The binder in this design run covers a surface of a bacterial rhodanese domain-containing protein that is built from helices, neighboring strands and a loop. The starting design is a 74-residue minibinder that lays its second and third helices across this surface. Every structure here is computer-generated, and every effect on binding is predicted from those models rather than measured.

Target sequence: MSNFLFVLSKDDNEALTRCCQFAKIAHSKGHHVDMFFIDGGVAWANKKRDFDTKTVTGDCPNDYLPYIVENEIKIGICTPCAKNRNMDEAKFFSNMQLDGGPHLIDMATEAKVFNF

Starting binder: SGLPPEMEEFFQQLQQMVEQDVDEEDIQEMFQAFMEQIQQKFAEAQQQNGGSDNEEMEATFEEFFEAFMEALDS

Here is the predicted structure of the unmutated complex.
Amino acid sequence: MSNFLFVLSKDDNEALTRCCQFAKIAHSKGHHVDMFFIDGGVAWANKKRDFDTKTVTGDCPNDYLPYIVENEIKIGICTPCAKNRNMDEAKFFSNMQLDGGPHLIDMATEAKVFNF
Amino acid sequence: SGLPPEMEEFFQQLQQMVEQDVDEEDIQEMFQAFMEQIQQKFAEAQQQNGGSDNEEMEATFEEFFEAFMEALDS
Repeated sequence: MSNFLFVLSKDDNEALTRCCQFAKIAHSKGHHVDMFFIDGGVAWANKKRDFDTKTVTGDCPNDYLPYIVENEIKIGICTPCAKNRNMDEAKFFSNMQLDGGPHLIDMATEAKVFNF
Repeated sequence: SGLPPEMEEFFQQLQQMVEQDVDEEDIQEMFQAFMEQIQQKFAEAQQQNGGSDNEEMEATFEEFFEAFMEALDS
């Protein structure tokens, strides 16, 4: 059992799709998984966005993100990043919470980190 | 057998890097590069044939990630 941290930094449909796919794979194999959205990636905290647009490989965020939410895999949402984008916490998925750089660093020191 | 030849070369390179105690930063760069190669390969297949085999694509990503996880644990 290992600790994994998947960090999403881009407002990019393909990046979100890969990030969620690998988080699902790691979790389904019995590893501990945390996730964190920073910079442009925080835009994906808004559950009203389009998660069904297909990537160039034919899959989409909704092929993997429901697993992440259903299993309550925690996703930290960068607080200053979200505030700068005037994001509404009421639109977050249930597994997403505002979080900060100190906690991100603490997780990163104890996990294998993958950036998207 | 079903793996693209590029994936076999990736696995061999990954094993060599782990045996040589290559820095984690270099291993992460290799992960990103091969992830992009897999994405491009299946995007090209979809463009040429008007569709992709999602099952093969998902299995390729799974095998890639599992090999990478095992290398990091060694």

Mutations are always in the binder, and each variant is compared with the current lead, initially the starting design.

Phe42 grazes the target's Thr57, Glu58 grazes its Gln21 and Tyr64, and Asp73 bonds to its Ser2 and Lys112. Would Phe42 to Thr, Glu58 to Asp and Asp73 to Glu be a step backward? Yes, predicted binding worsens. The variant has no reliable placement on the target, so no contacts are available to explain why.

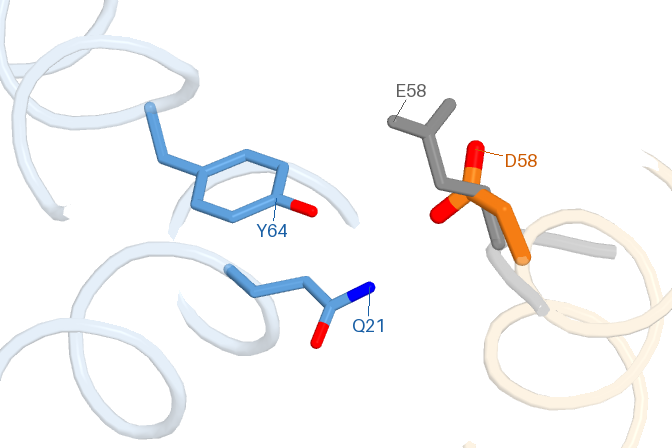
Glu58 to Asp near target Gln21 and Tyr64, overlaid on the earlier pose, with the old side chain gray, the new one orange and target residues blue. These views use one predicted model apiece and draw its polar contacts as dashes; a bond that most other predictions lack is treated as absent in the text.

Gln12 and Glu24 make no lasting contact, while Asn54 brushes the target's Thr57 and Gly58. Do Gln12 to Ala, Glu24 to Gln and Asn54 to Gln make the association less stable? No, the modelled association becomes more stable, and this variant takes the lead. Gln54 hydrogen-bonds to target Asp63, plausibly thanks to its extra reach, and Glu62 gains a salt bridge with target Lys29.

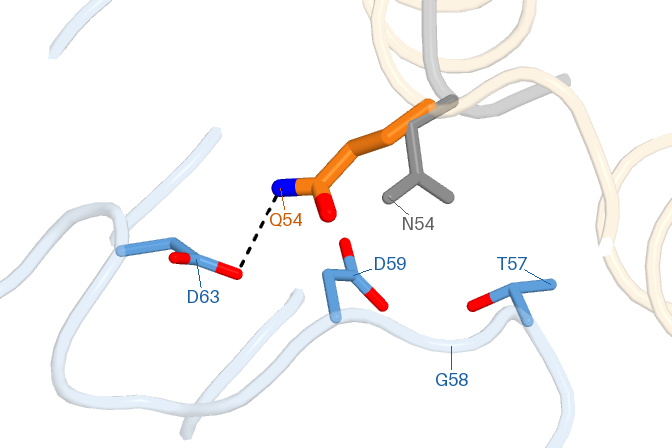
Asn54 to Gln beside target Thr57, Gly58, Asp59 and Asp63.

Along the third helix, Gln54 bonds to target Asp63, Met57 rests on target Asp59, and Phe64 on target Phe22. After Gln54 to Asp, Met57 to Lys and Phe64 to Tyr, how well does the binder bind? Probably far less well, with no convincing complex predicted. Asp54 could repel the target's Asp63, though the other two mutations may also contribute.

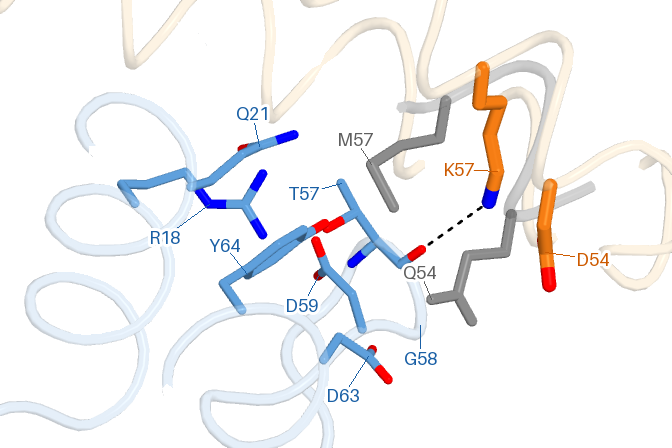
Met57 to Lys and Gln54 to Asp near target Thr57, Asp59 and Asp63.

Phe31 nestles against the target's Phe22, Phe114 and Phe116, and Phe42 lies on its Thr57. Would Phe31 to Tyr with Phe42 to Trp set the binder back? Yes, predicted binding falls sharply, and the pose becomes uncertain. A hydroxyl may sit poorly among those nonpolar rings, or tryptophan may crowd the loop.

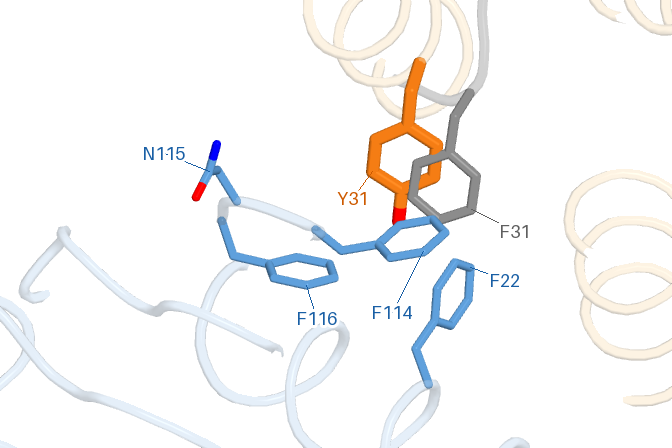
Phe31 to Tyr among target Phe22, Phe114 and Phe116.

Ile27, in the second helix, has no consistent contact with the target. Does Ile27 to Thr destabilize the association? No, the computed association is more stable, and Thr27 is kept. It makes no steady contact either. Elsewhere, Glu62 settles against target Lys29 and Met69 against target Phe114, while Leu72 leaves target Lys112, so the effect appears indirect.

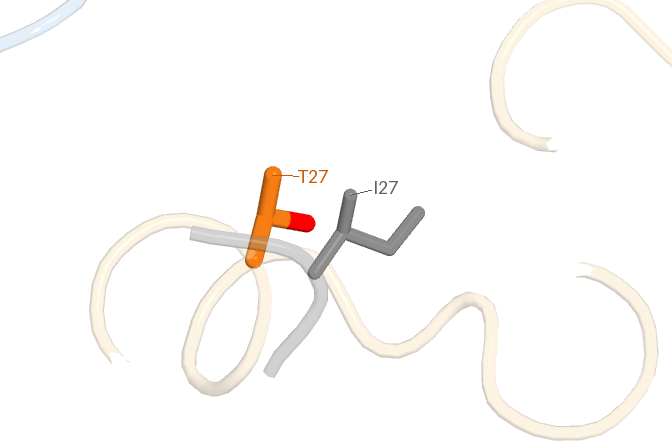
Ile27 to Thr, with no target residue close enough to draw.

Met7 stays off the interface, while Glu66 forms a salt bridge with target Lys29. After Met7 to Val and Glu66 to Asp, how does binding fare? Probably better than before, and both are carried forward. The shorter Asp66 retains the bridge, and Phe65 now touches the same lysine, although Gln32 loses its bond to the backbone of target Asn115. Either acid seems able to serve here.

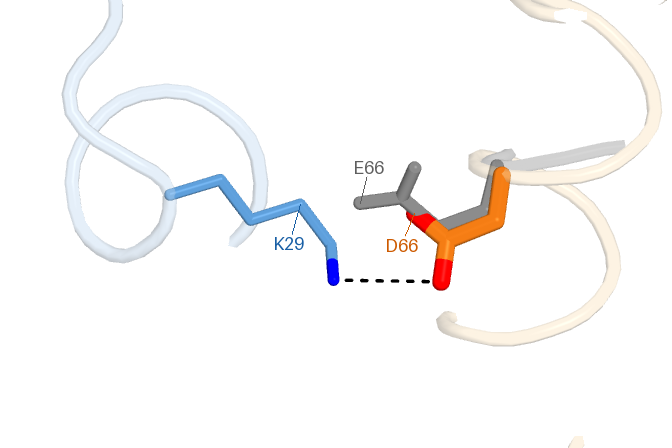
Glu66 to Asp beside target Lys29.

Phe31 sits among the target's phenylalanines, and Gln39 lies against its Glu14, Arg18 and Thr57. Would Phe31 to His with Gln39 to Tyr be a step backward? Yes, a large one in the prediction, which yields no dependable pose. Histidine is probably too polar for that cluster, and a rigid tyrosine may fit badly where flexible glutamine lay.

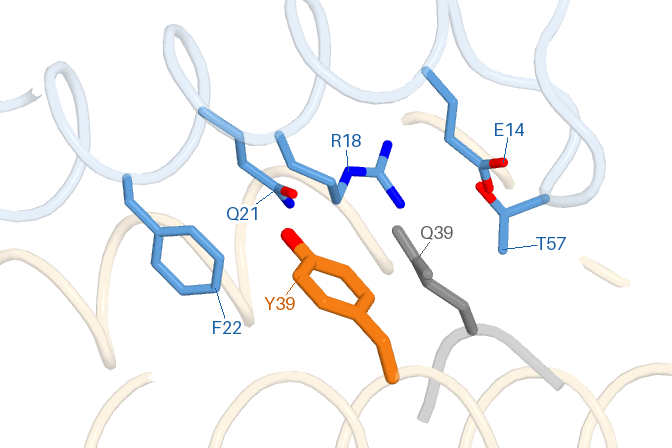
Gln39 to Tyr near target Glu14, Arg18 and Thr57, overlaid on the earlier pose.

The binder's Val22 and Phe34 have no steady contacts, and its Phe42 leans on target Thr57. Do Val22 to Lys, Phe34 to Tyr and Phe42 to Ile loosen the association? No, it is predicted to tighten, giving a new lead. Ile42 still touches Thr57, Gln46 gains a hydrogen bond to that residue's backbone, and Gln39 gains one to target Glu14, though a few other contacts lapse. A more compact hydrophobic side chain may let the helix settle against the loop.

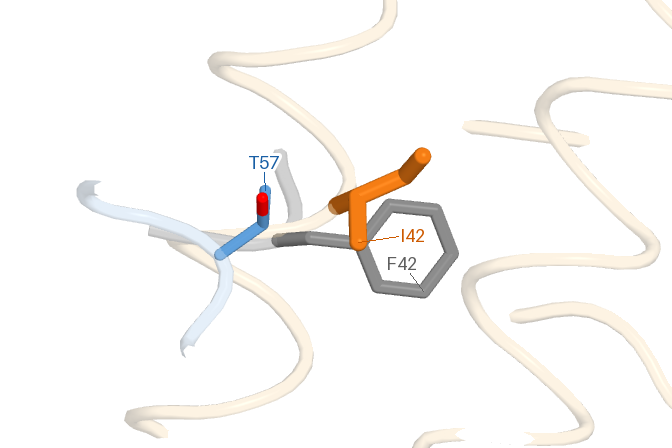
Phe42 to Ile against target Thr57.

Phe31 fills the aromatic cluster, Gln46 bonds to target Thr57, and Phe65 spans the target's Phe4, Phe22, Ile25, Ala26 and Lys29. After Phe31 to Val, Gln46 to Ser and Phe65 to Arg, how well does the binder bind? Probably much less well, and the model cannot place it with confidence. Two large rings are gone, and Arg65 would bring positive charge into a greasy patch beside a lysine, a likely mismatch.

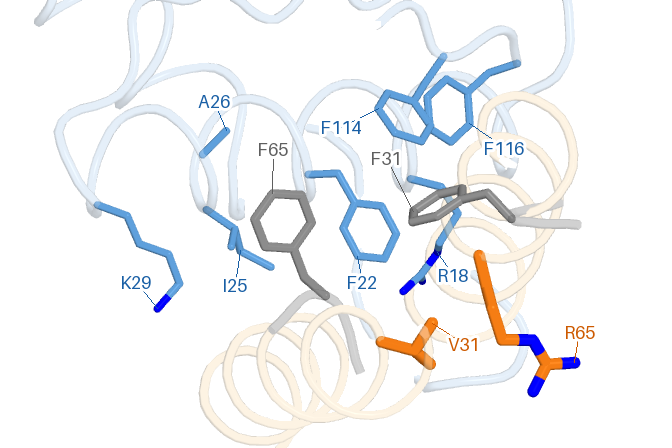
Phe65 to Arg and Phe31 to Val near target Phe22, Ile25, Lys29 and Phe114, overlaid on the earlier pose.

Gln28 lies along the target's Phe114 and Asn115, hydrogen-bonding to the latter's backbone. Would Gln28 to Arg be a step backward? Yes, this mutation alone makes predicted binding far worse and leaves the pose unresolved. Glutamine's neutral amide can both donate and accept hydrogen bonds at a strand edge, which the longer, charged arginine probably cannot mimic.

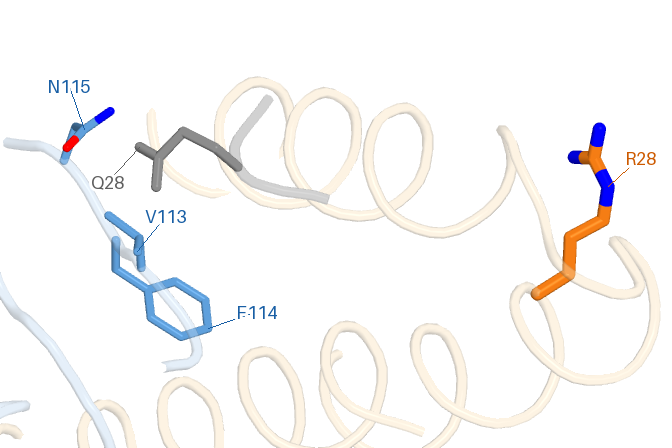
Gln28 to Arg beside target Val113, Phe114 and Asn115, overlaid on the earlier pose.

Phe11 makes no regular contact, Gln32 skims the target's Asn115 and Phe116, and Gln39 bonds to its Glu14 and Arg18. Do Phe11 to Leu, Gln32 to Asp and Gln39 to Met make the association less stable? No, modelled stability rises, and all three stay. Met39 lies against Glu14 and Arg18 without hydrogen bonds, perhaps suiting the nonpolar stems of those side chains. Asp32 only grazes target Asn115, and Met69 picks up target Lys112.

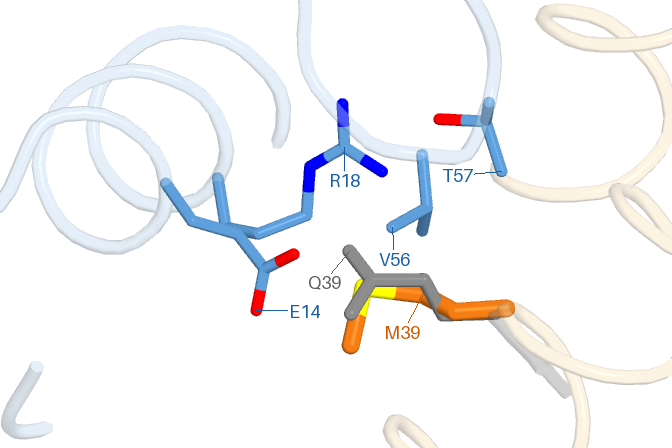
Gln39 to Met beside target Glu14 and Arg18.

Asn49 has no steady partner, and Met57 rests on target Asp59. After Asn49 to Glu and Met57 to Arg, how well does the binder bind? Probably less well than the current lead. Arg57 hydrogen-bonds to the backbone of target Thr57 but forms no salt bridge, and Gln54 loses its bond to target Asp63. Glu49 remains out of contact, and the cause of the decline is unclear.

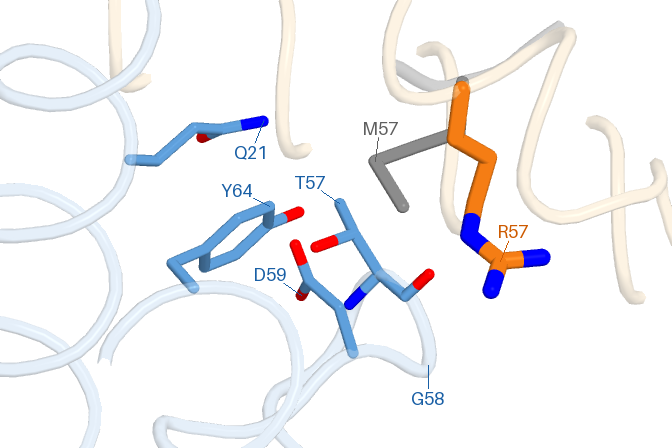
Met57 to Arg near target Thr57, Gly58 and Asp59.

Gln54 bonds to target Asp63, Glu58 touches target Tyr64, Glu62 pairs with target Lys29, and Met69 covers the target's Phe4, Lys112 and Phe114. Would Gln54 to Lys, Glu58 to Pro, Glu62 to Arg and Met69 to Phe be a setback? Yes, predicted binding is far worse, with no trustworthy pose. Proline could disrupt the third helix and Arg62 could repel the target's Lys29, but the effects cannot be separated.

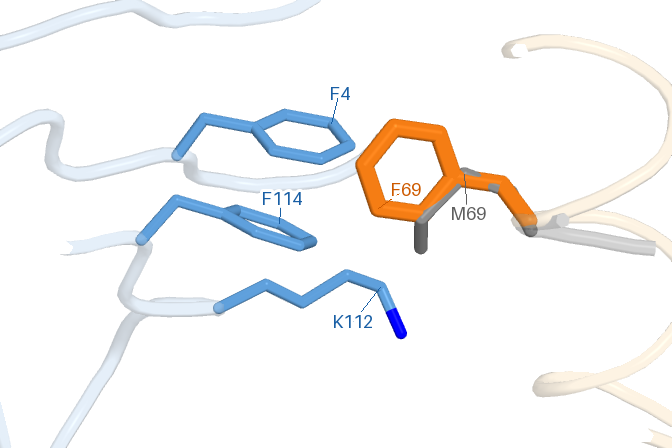
Met69 to Phe near target Phe4, Lys112 and Phe114, overlaid on the earlier pose.

Phe31 still meets the target's phenylalanines, and Gln46 the backbone of its Thr57. Do Phe31 to Ile and Gln46 to Asp destabilize the association? Yes, the computed association is much less stable, and no clear binding mode emerges. Isoleucine may be unable to replace a flat ring, while aspartate's charge may clash with the acidic target loop.

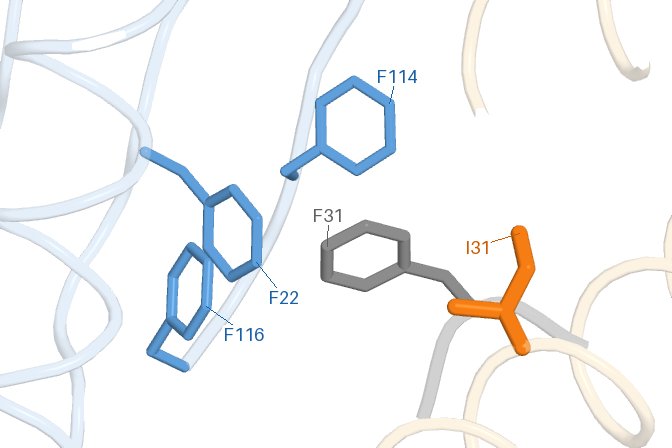
Phe31 to Ile among target Phe22, Phe114 and Phe116, overlaid on the earlier pose.

Met35 touches the target's Arg18, Phe22 and Phe116, Ala43 its Val56, and Gln46 its Thr57. After Met35 to Leu, Ala43 to Val and Gln46 to Leu, how does binding fare? Probably about as well as before, so the current lead stands. Leu35 keeps only Phe22, Val43 stays on Val56, and Leu46 touches Thr57 without the hydrogen bond. That bond therefore looks dispensable, at least in this combination.

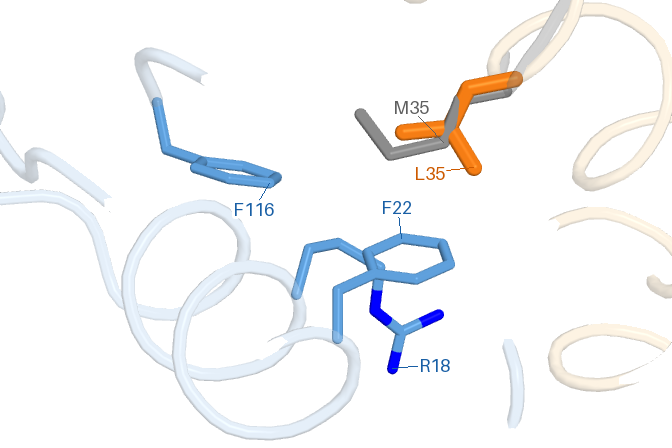
Met35 to Leu near target Arg18, Phe22 and Phe116.

Met35 lies on the target's Arg18, Phe22 and Phe116, Met57 on its Asp59 and Glu58 on its Tyr64, while Ala59 has no steady contact. Would Met35 to Leu, Met57 to Arg, Glu58 to Asp and Ala59 to Gln be a step backward? No, the prediction is a step forward, and all four are adopted. Arg57 bonds to the backbone of target Thr57 and now also forms a salt bridge with target Asp59. Leu35 keeps target Arg18 and Phe22, Asp58 only skims target Tyr64, and Gln54 lets go of target Asp63. The bridge may help, but Arg57 and Asp58 each appeared in a weaker variant too, so their value seems to depend on context.

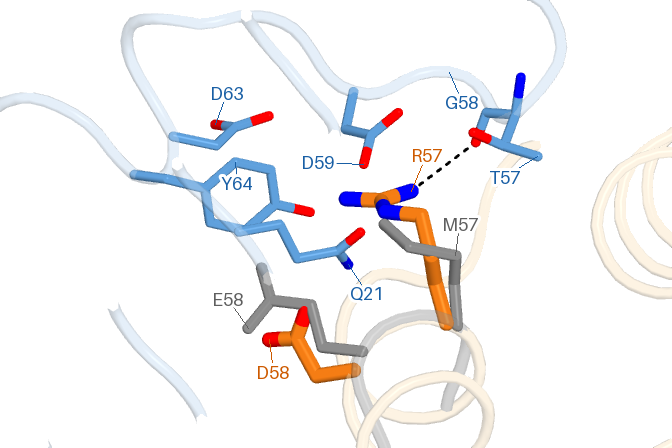
Met57 to Arg and Glu58 to Asp near target Thr57, Asp59 and Tyr64.

That variant is the best overall, with a confidently modelled interface and far better predicted binding than the start.

Final binder: SGLPPEVEEFLAQLQQMVEQDKDQEDTQEMFDAYLEQIMQKIAEAQQQNGGSDQEERDQTFEEFFDAFMEALDS

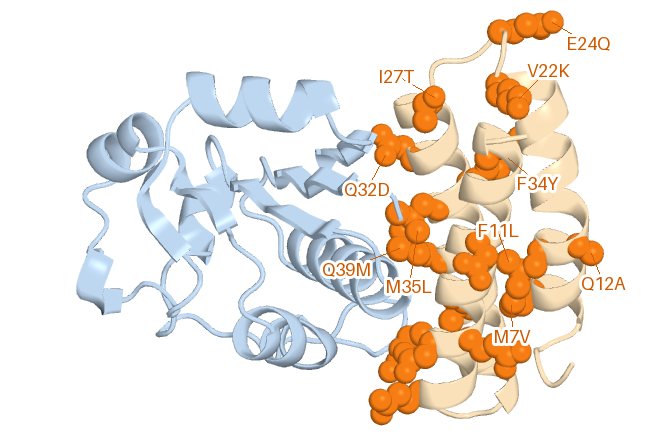
The final complex, with the target pale blue, the binder pale orange and side chains that differ from the start as orange spheres.

For this target, the predictions favor a hydrophobic center. The binder's Phe31, Phe64, Phe65, Phe68 and Met69 cover the target's Phe4, Phe22, Ile25, Phe114 and Phe116. Every variant replacing Phe31 fared far worse, though each carried other mutations. Nonpolar Leu35, Met39 and Phe61 lie along target Arg18, while Ile42 and Ala43 meet the loop at target Thr57 and Val56.

Around that center, the models favor matched polar partners: Gln28 at target Asn115, acids at binder positions 62 and 66 for target Lys29, and Asp73 for target Lys112. In the right setting, Arg57 suits target Asp59. The clearest thing to avoid is arginine at binder position 28. More tentatively, avoid positive charge facing the target's Lys29, acids at binder positions 46 and 54, bulky rings like Tyr39 or Trp42, and proline within the third helix.